Q: What surface of the target does the binder cover? The target is nitrogen regulatory protein P-II from Nitrospirota, and the binder is a 79-residue minibinder.

Target sequence: MKMLLIVFREVMAPHVHALLKEHGVTAFTELHNVAGTGMTGPTVQFSLSADANRMIFAAVSEQVASRLVDGLTAFREKHVTRQSDNLVPLHAFILPCEQVV

Starting binder: SKIQRLEAEIPLNGSEEEQEALVAEMEAELLAKVKDDEEAQKEVKQLAKETLGLLKFFRKHFYFGPGDTLEVIAFYKKN

Here is the predicted structure of the unmutated complex.
Amino acid sequence: MKMLLIVFREVMAPHVHALLKEHGVTAFTELHNVAGTGMTGPTVQFSLSADANRMIFAAVSEQVASRLVDGLTAFREKHVTRQSDNLVPLHAFILPCEQVV
Amino acid sequence: SKIQRLEAEIPLNGSEEEQEALVAEMEAELLAKVKDDEEAQKEVKQLAKETLGLLKFFRKHFYFGPGDTLEVIAFYKKN
Repeated sequence: MKMLLIVFREVMAPHVHALLKEHGVTAFTELHNVAGTGMTGPTVQFSLSADANRMIFAAVSEQVASRLVDGLTAFREKHVTRQSDNLVPLHAFILPCEQVV
Repeated sequence: SKIQRLEAEIPLNGSEEEQEALVAEMEAELLAKVKDDEEAQKEVKQLAKETLGLLKFFRKHFYFGPGDTLEVIAFYKKN
């Protein structure tokens, strides 16, 4: 089991959501403006750059995490294409995840 | 016109000082890979800041064992 974290600008949200749905990921937490809503609290807010608008946390199988990262890599986006000079609108992080309770 | 991946791994079990040094090493290594691309350099610097923030959050709220790593992935458009 892995925890997938996706940090991205708000404009990318429909595309990230579509990718999650495509791979059957319906259980996730999404933070808006990283103002400390939900489970992460205020400490996440100070840890993110000014360019990040949202973060998604999803506990997924290792195989699903791999497919999601591949899908993010293959992402064909009008706004990503138009941002040819300076912006990659998302980052991904993968860490071990085990629920003990 | 294709999106490329910039990838690194940071051990999750370690002191704050150790993790900060590893992120600085990651940042320097990735900057060397994109030395001729100012926008990719901005993305590497942003990734490093986000990674440090997440590591600080994880140290505060989680416990990890030996061999546990944070995989760090950025996406860059190469022209």

A: It covers the target's strand from His91 to Pro96, a helix running through Val69 and Thr73, and a loop around Ser49. The binder's second strand pairs with that target strand, and its second helix lies alongside. All structures and outcomes here are model predictions, so experiments might show something different.

Q: The first round puts aspartate in place of the binder's Glu50 and isoleucine in place of Leu54, both in the second helix. Glu50 hydrogen-bonds to the target's Ser49 and His91 and touches Val7 and Leu48; Leu54 rests on Leu5 and Phe93. Is this a better or a worse binder?

A: A worse one, as predicted, so the starting design remains the running best. Asp50 keeps only the bond to the target's Ser49, while Ile54 holds its contacts and adds Met55. The shorter acid may fall short of His91, though the replacements are not separated.

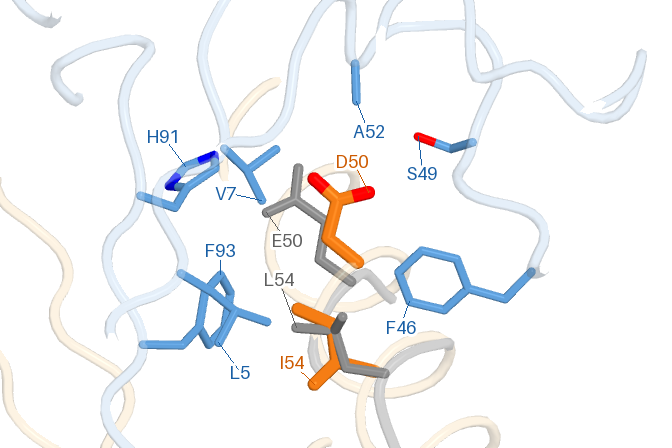
Aspartate in place of Glu50 and isoleucine in place of Leu54 near the target's Ser49, His91 and Phe93, with old side chains gray, new ones orange and target residues blue. These views use one predicted model apiece and draw its polar contacts as dashes; some don't hold up in repeat predictions, and the text doesn't count them.

Q: The binder's Arg5, on the first strand, forms a salt bridge with the target's Asp70, hydrogen-bonds to Thr73 and touches Val69. Would lysine in its place make binding worse or better?

A: Worse, in the prediction, and it is dropped. No reliable pose emerges. Lysine keeps the charge, so any explanation probably lies in its different reach or hydrogen-bonding geometry.

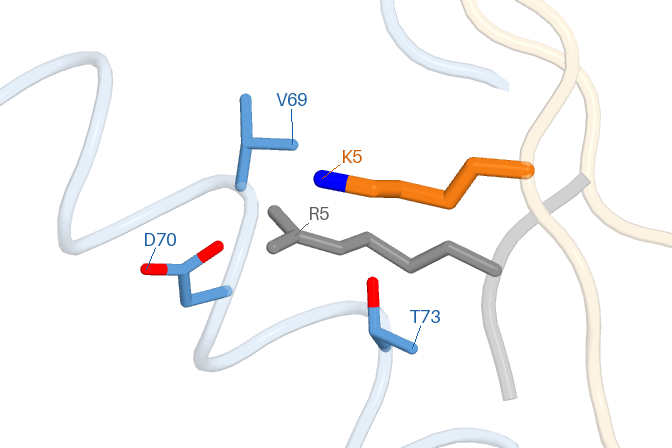
Lysine in place of Arg5, with the target's Val69, Asp70 and Thr73.

Q: In the binder's second helix, Gln46 bonds to the target's Ser49 and touches Asp51 and His91, while Leu47 lies against His91 and Phe93. What happens with threonine in place of Gln46 and tyrosine in place of Leu47?

A: Predicted binding gets weaker, and neither is kept. The binder's placement becomes uncertain. Threonine may be too short or tyrosine too bulky, but there are no dependable contacts to decide it.

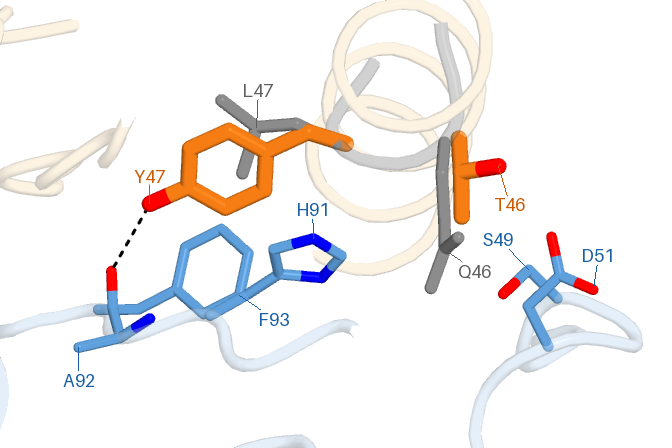
Threonine in place of Gln46 and tyrosine in place of Leu47, near the target's Ser49, His91 and Phe93.

Q: The binder's last residue, Asn79, makes no lasting contact with the target. What is serine in its place likely to do?

A: Likely nothing; predicted binding is about the same, and asparagine stays. Serine finds no stable partner either, as might be expected at a loose chain end.

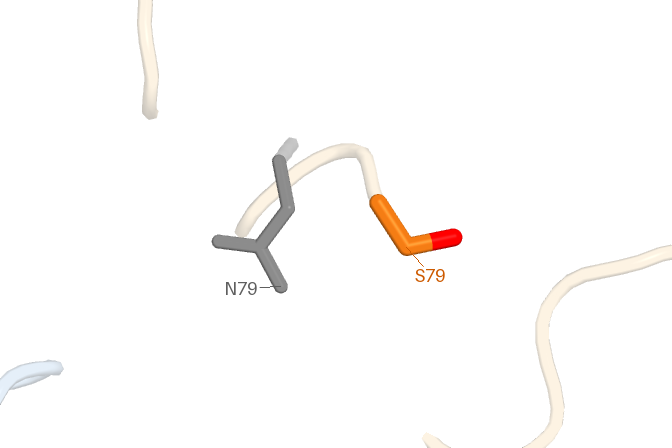
Serine in place of Asn79, with the old binder laid onto the new pose and no target residue near enough to draw.

Q: Lys49, in the binder's second helix, only grazes the target's Ser47. Does tyrosine in its place make a better or a worse binder?

A: Neither; it is modelled as comparable, and lysine stays. The ring settles against the target's Ser47, while the binder's Phe75 loses touch with the target's Leu90. Extra contact at this polar edge seems to be worth little.

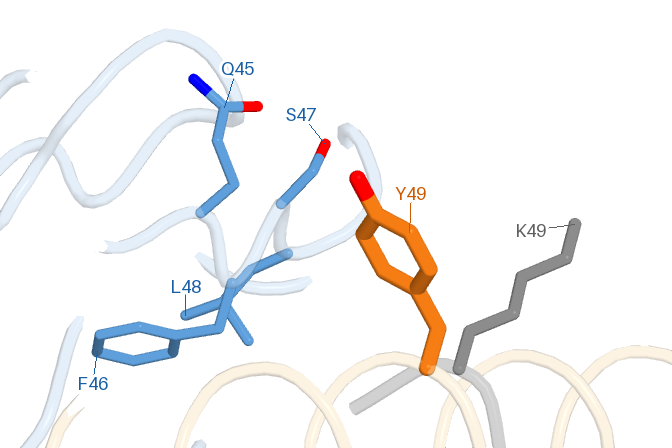
Tyrosine in place of Lys49, beside the target's Phe46, Ser47 and Leu48.

Q: The binder's Leu54 and its second-strand Val72 both touch the target's Phe93, and Leu54 also meets Leu5. Would phenylalanine in place of Leu54 and tyrosine in place of Val72 be worse or better?

A: Far worse by prediction, so both are discarded. No trustworthy pose is found. The added rings may overcrowd the space around the target's Phe93, though either could be responsible alone.

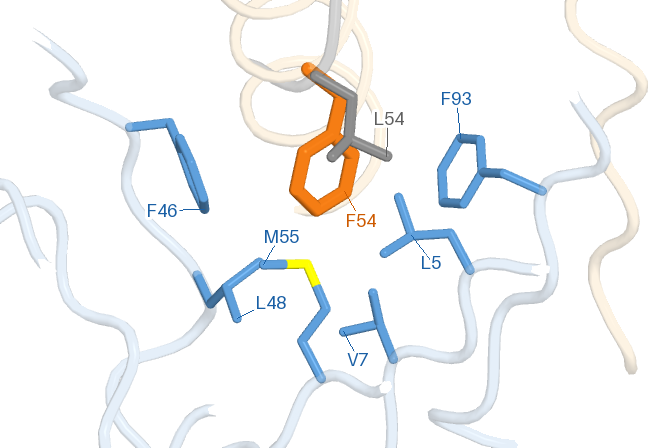
Phenylalanine in place of Leu54, with the target's Leu5, Phe46 and Phe93.

Q: Back to the binder's Arg5, which pairs with the target's Asp70 and bonds to Thr73. What happens with aspartate in its place?

A: Nothing much; predicted binding is roughly unchanged, and arginine stays. The pose shifts, and Asp5 bonds to the target's Thr73 and forms a salt bridge with Arg76. The binder's Glu43 also picks up the target's Arg9. New partners apparently compensate, so positive charge is not essential here.

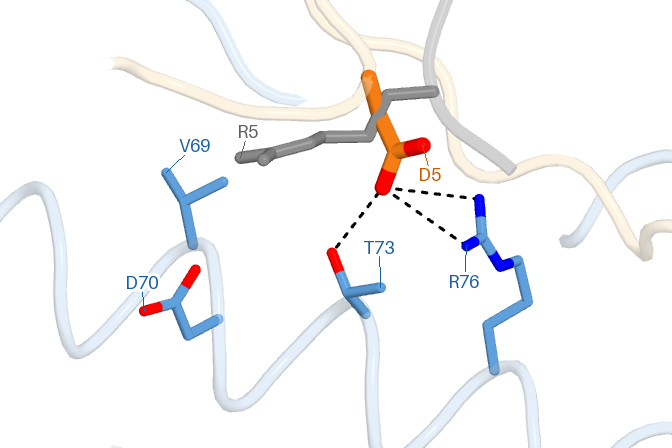
Aspartate in place of Arg5, with the target's Asp70, Thr73 and Arg76.

Q: On the binder's second strand, Thr69 brushes the target's Ile94 to Pro96, and Glu71 lies against Ile94 and shares a backbone hydrogen bond with it. What are proline in place of Thr69 and arginine in place of Glu71 likely to do?

A: Likely enhance binding, the prediction says, and this becomes the running best. Arg71 keeps the Ile94 contacts and forms a salt bridge with the target's Glu62, despite sitting near the target's positive Lys2. Pro69 still makes only glancing contact. The bridge may help, or proline may stiffen the start of the strand; the credit cannot be divided.

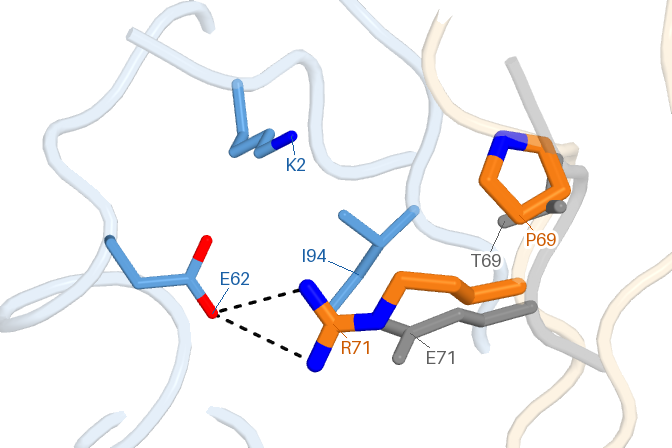
Arginine in place of Glu71 and proline in place of Thr69, with the target's Lys2, Glu62 and Ile94.

Q: The binder's Gln46 bonds to the target's Ser49, and Phe58, further along the helix, touches Leu95. Do arginine in place of Gln46 and isoleucine in place of Phe58 make a better or a worse binder?

A: Neither; the prediction is comparable to the running best, and they are not adopted. Arg46 forms a salt bridge with the target's Asp51 and touches Pro89. Ile58 loses steady contact, and the binder's Arg71 lets go of the target's Glu62. Gains and losses may cancel.

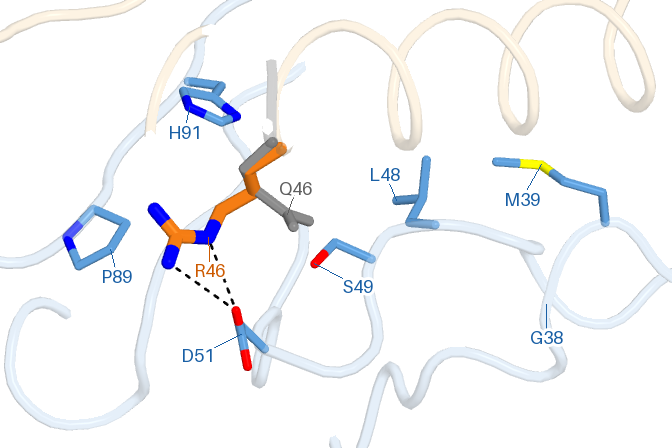
Arginine in place of Gln46, near the target's Ser49, Asp51 and Pro89.

Q: In the running best, the binder's helical Glu43 forms a salt bridge with the target's Arg76. Would aspartate in its place make binding worse or better?

A: Better, as modelled, and Asp43 is carried forward. It gives up that bridge, hydrogen-bonds to the target's His91, and nestles against His91 and Leu87. The shorter side chain seems to suit the space beside the histidine.

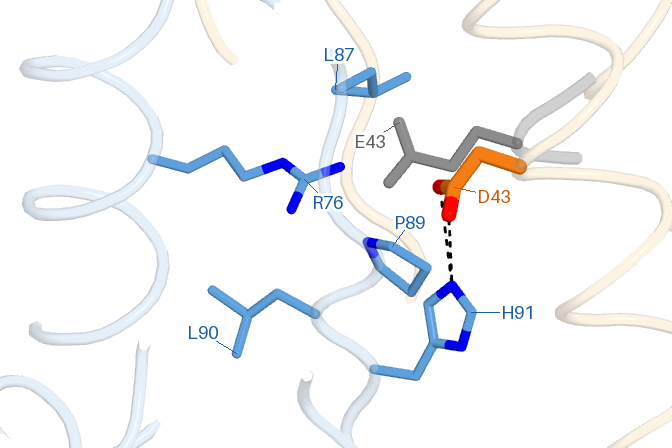
Aspartate in place of Glu43, with the target's Arg76, Leu87 and His91.

Q: The binder's Asp43 now meets the target's Leu87 and His91, and Leu54 touches Leu5, Phe46 and Phe93. What happens with glutamate in place of Asp43 and glycine in place of Leu54?

A: Predicted binding gets much weaker, and the running best stands. Glu43 trades the target's His91 for Arg9, and Gly54 scarcely reaches Phe46. The binder's Lys2, Ile3 and Arg5 also lose contacts. Glycine probably leaves a hydrophobic cavity and loosens the helix, but glutamate may share the blame.

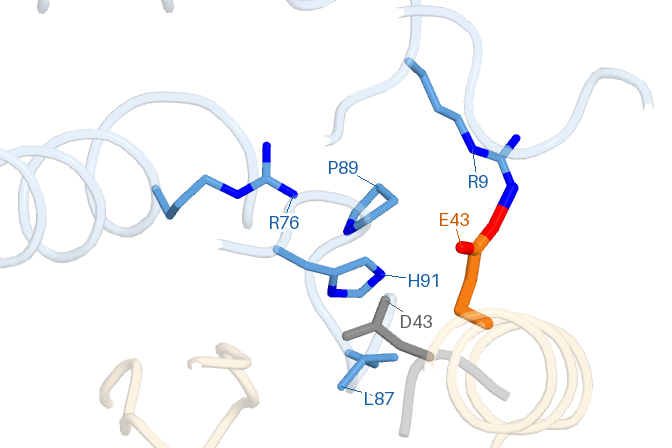
Glutamate in place of Asp43, with the target's Arg9, Leu87 and His91.

Q: What is lysine in place of the binder's Leu54 likely to do alone, given leucine's contacts with the target's Leu5, Phe46 and Phe93?

A: Likely diminish binding, by a large predicted margin, so leucine stays. Lys54 retains only the target's Phe93, and the binder's Glu50 no longer rests against the target's His91. A charged group is probably costly in this oily patch.

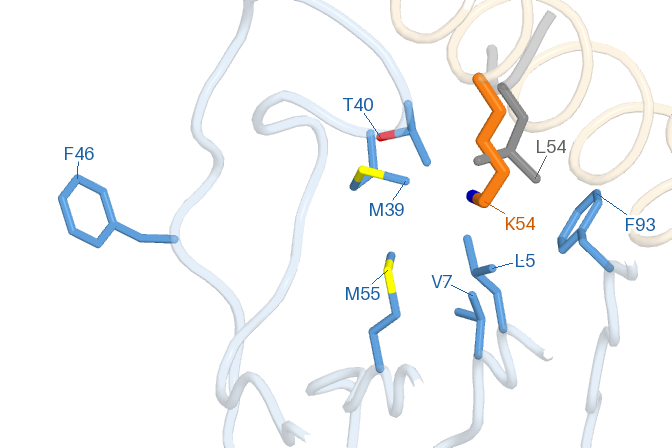
Lysine in place of Leu54, with the target's Leu5, Phe46 and Phe93.

Q: The backbone of the binder's Lys2 bonds to the target's Glu77, and Phe75, on the second strand, lies against Leu72 and Thr73. Do valine in place of Lys2 and glutamate in place of Phe75 make a better or a worse binder?

A: A far worse one in the prediction, and both are dropped. Val2 has no stable contact, Glu75 keeps only the target's Thr73, and the binder's Ser1 and Arg5 lose hydrogen bonds. Exchanging a ring for a charge beside the target's Leu72 is a plausible cause, though it is not isolated.

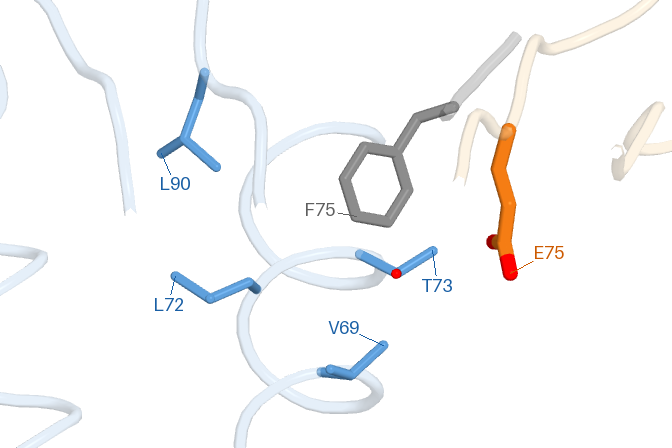
Glutamate in place of Phe75, with the target's Leu72, Thr73 and Leu90.

Q: Leu12, in a binder loop, leans on the target's Pro96. Would isoleucine in its place be worse or better?

A: Neither, by prediction, and leucine stays. Ile12 only skims the target's Pro96, but the binder's Phe64 comes into contact with it, perhaps making up the difference.

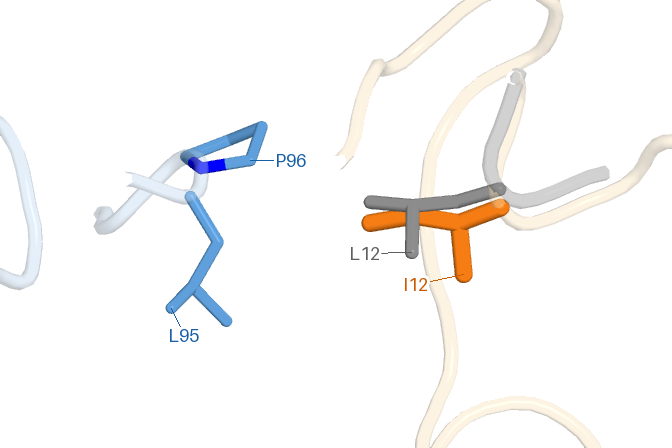
Isoleucine in place of Leu12, beside the target's Leu95 and Pro96.

Q: What happens with tryptophan in place of the binder's Phe75, which touches the target's Leu72 and Thr73?

A: Predicted binding improves, giving a new running best. Trp75 keeps those contacts, extends to the target's Arg76, Leu90, His91 and Ala92, and hydrogen-bonds to Thr73. The larger ring system likely fills the groove between the target's helix and strand more completely, and it brings a hydrogen-bond donor that phenylalanine lacks.

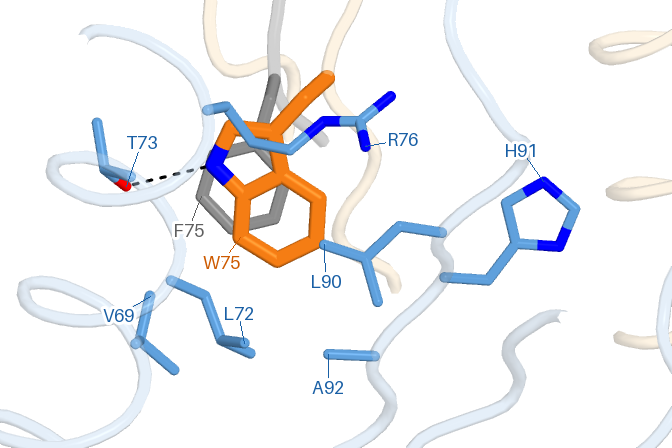
Tryptophan in place of Phe75, with the target's Leu72, Thr73, Arg76, Leu90 and Ala92.

Q: With Trp75 present, the binder's Asp43 touches and bonds to the target's His91. What is glutamate in place of Asp43 likely to do?

A: Likely diminish binding, according to the prediction, so aspartate stays. Glu43 still bonds to the target's His91 but lies against Pro89 instead. The binder's Leu70 and Lys77 lose contact with the target's Leu95 and Leu87, respectively. Since the bond survives, aspartate's advantage probably comes from its closer fit.

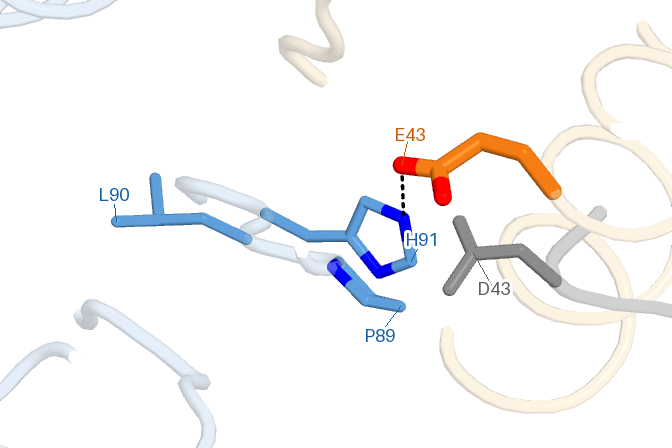
Glutamate in place of Asp43, with the target's Pro89, Leu90 and His91.

Q: The binder's Arg71 lies against the target's Ile94 and pairs with its backbone. Does phenylalanine in its place make a better or a worse binder?

A: A far worse one, as computed, and arginine stays. No dependable pose results. Phenylalanine could in principle make the same backbone bond, so the contacts do not explain the loss.

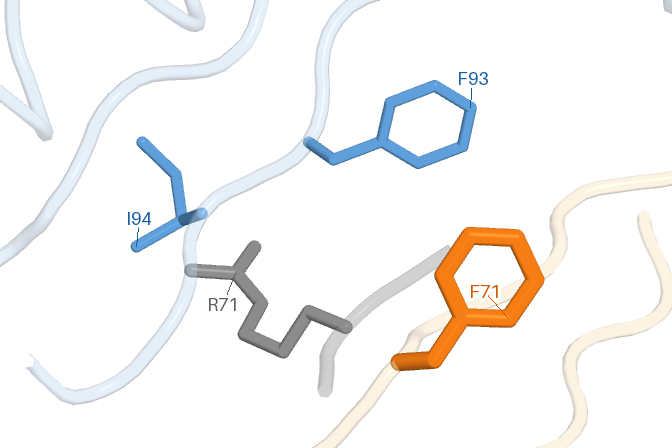
Phenylalanine in place of Arg71, with the target's Phe93 and Ile94.

Q: Which design is best overall?

A: The one carrying Asp43, Pro69, Arg71 and Trp75. It is predicted to bind far better than the starting design, with a confidently modelled interface.

Final binder: SKIQRLEAEIPLNGSEEEQEALVAEMEAELLAKVKDDEEAQKDVKQLAKETLGLLKFFRKHFYFGPGDPLRVIAWYKKN

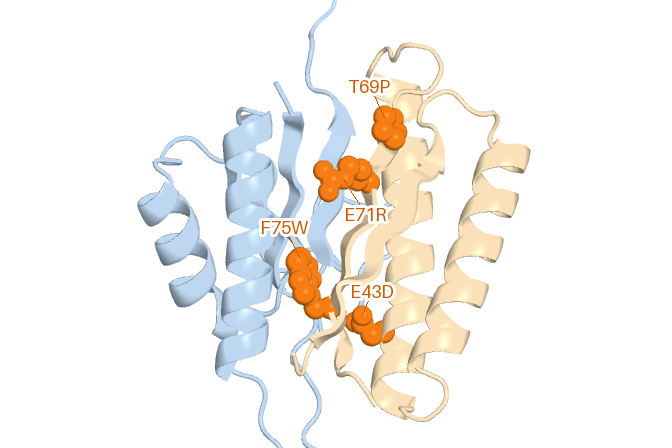
The final complex, with the target pale blue, the binder pale orange and side chains that differ from the start as orange spheres.

Q: What does this target want from a binder?

A: The predictions favor a strand that pairs with the target's Ala92 and Ile94, through binder positions 73 and 71, beside a hydrophobic core. The binder's Leu47, Leu54, Leu70 and Val72 gather around the target's Phe93, and tryptophan at 75 fills the neighboring groove. Among polar positions, they favor aspartate over glutamate at 43, against the target's His91, and arginine at 71, which enters together with Pro69. Glu50 also bonds to that histidine and seems worth keeping. Position 5 accepts arginine or, with a shifted pose, aspartate.

They disfavor lysine at 5 or 54 and phenylalanine at 71. Paired replacements also suggest avoiding glycine at 54, an acid at 75, and extra rings crowded around the target's Phe93. The replacements at binder positions 12, 49 and 79 make little predicted difference.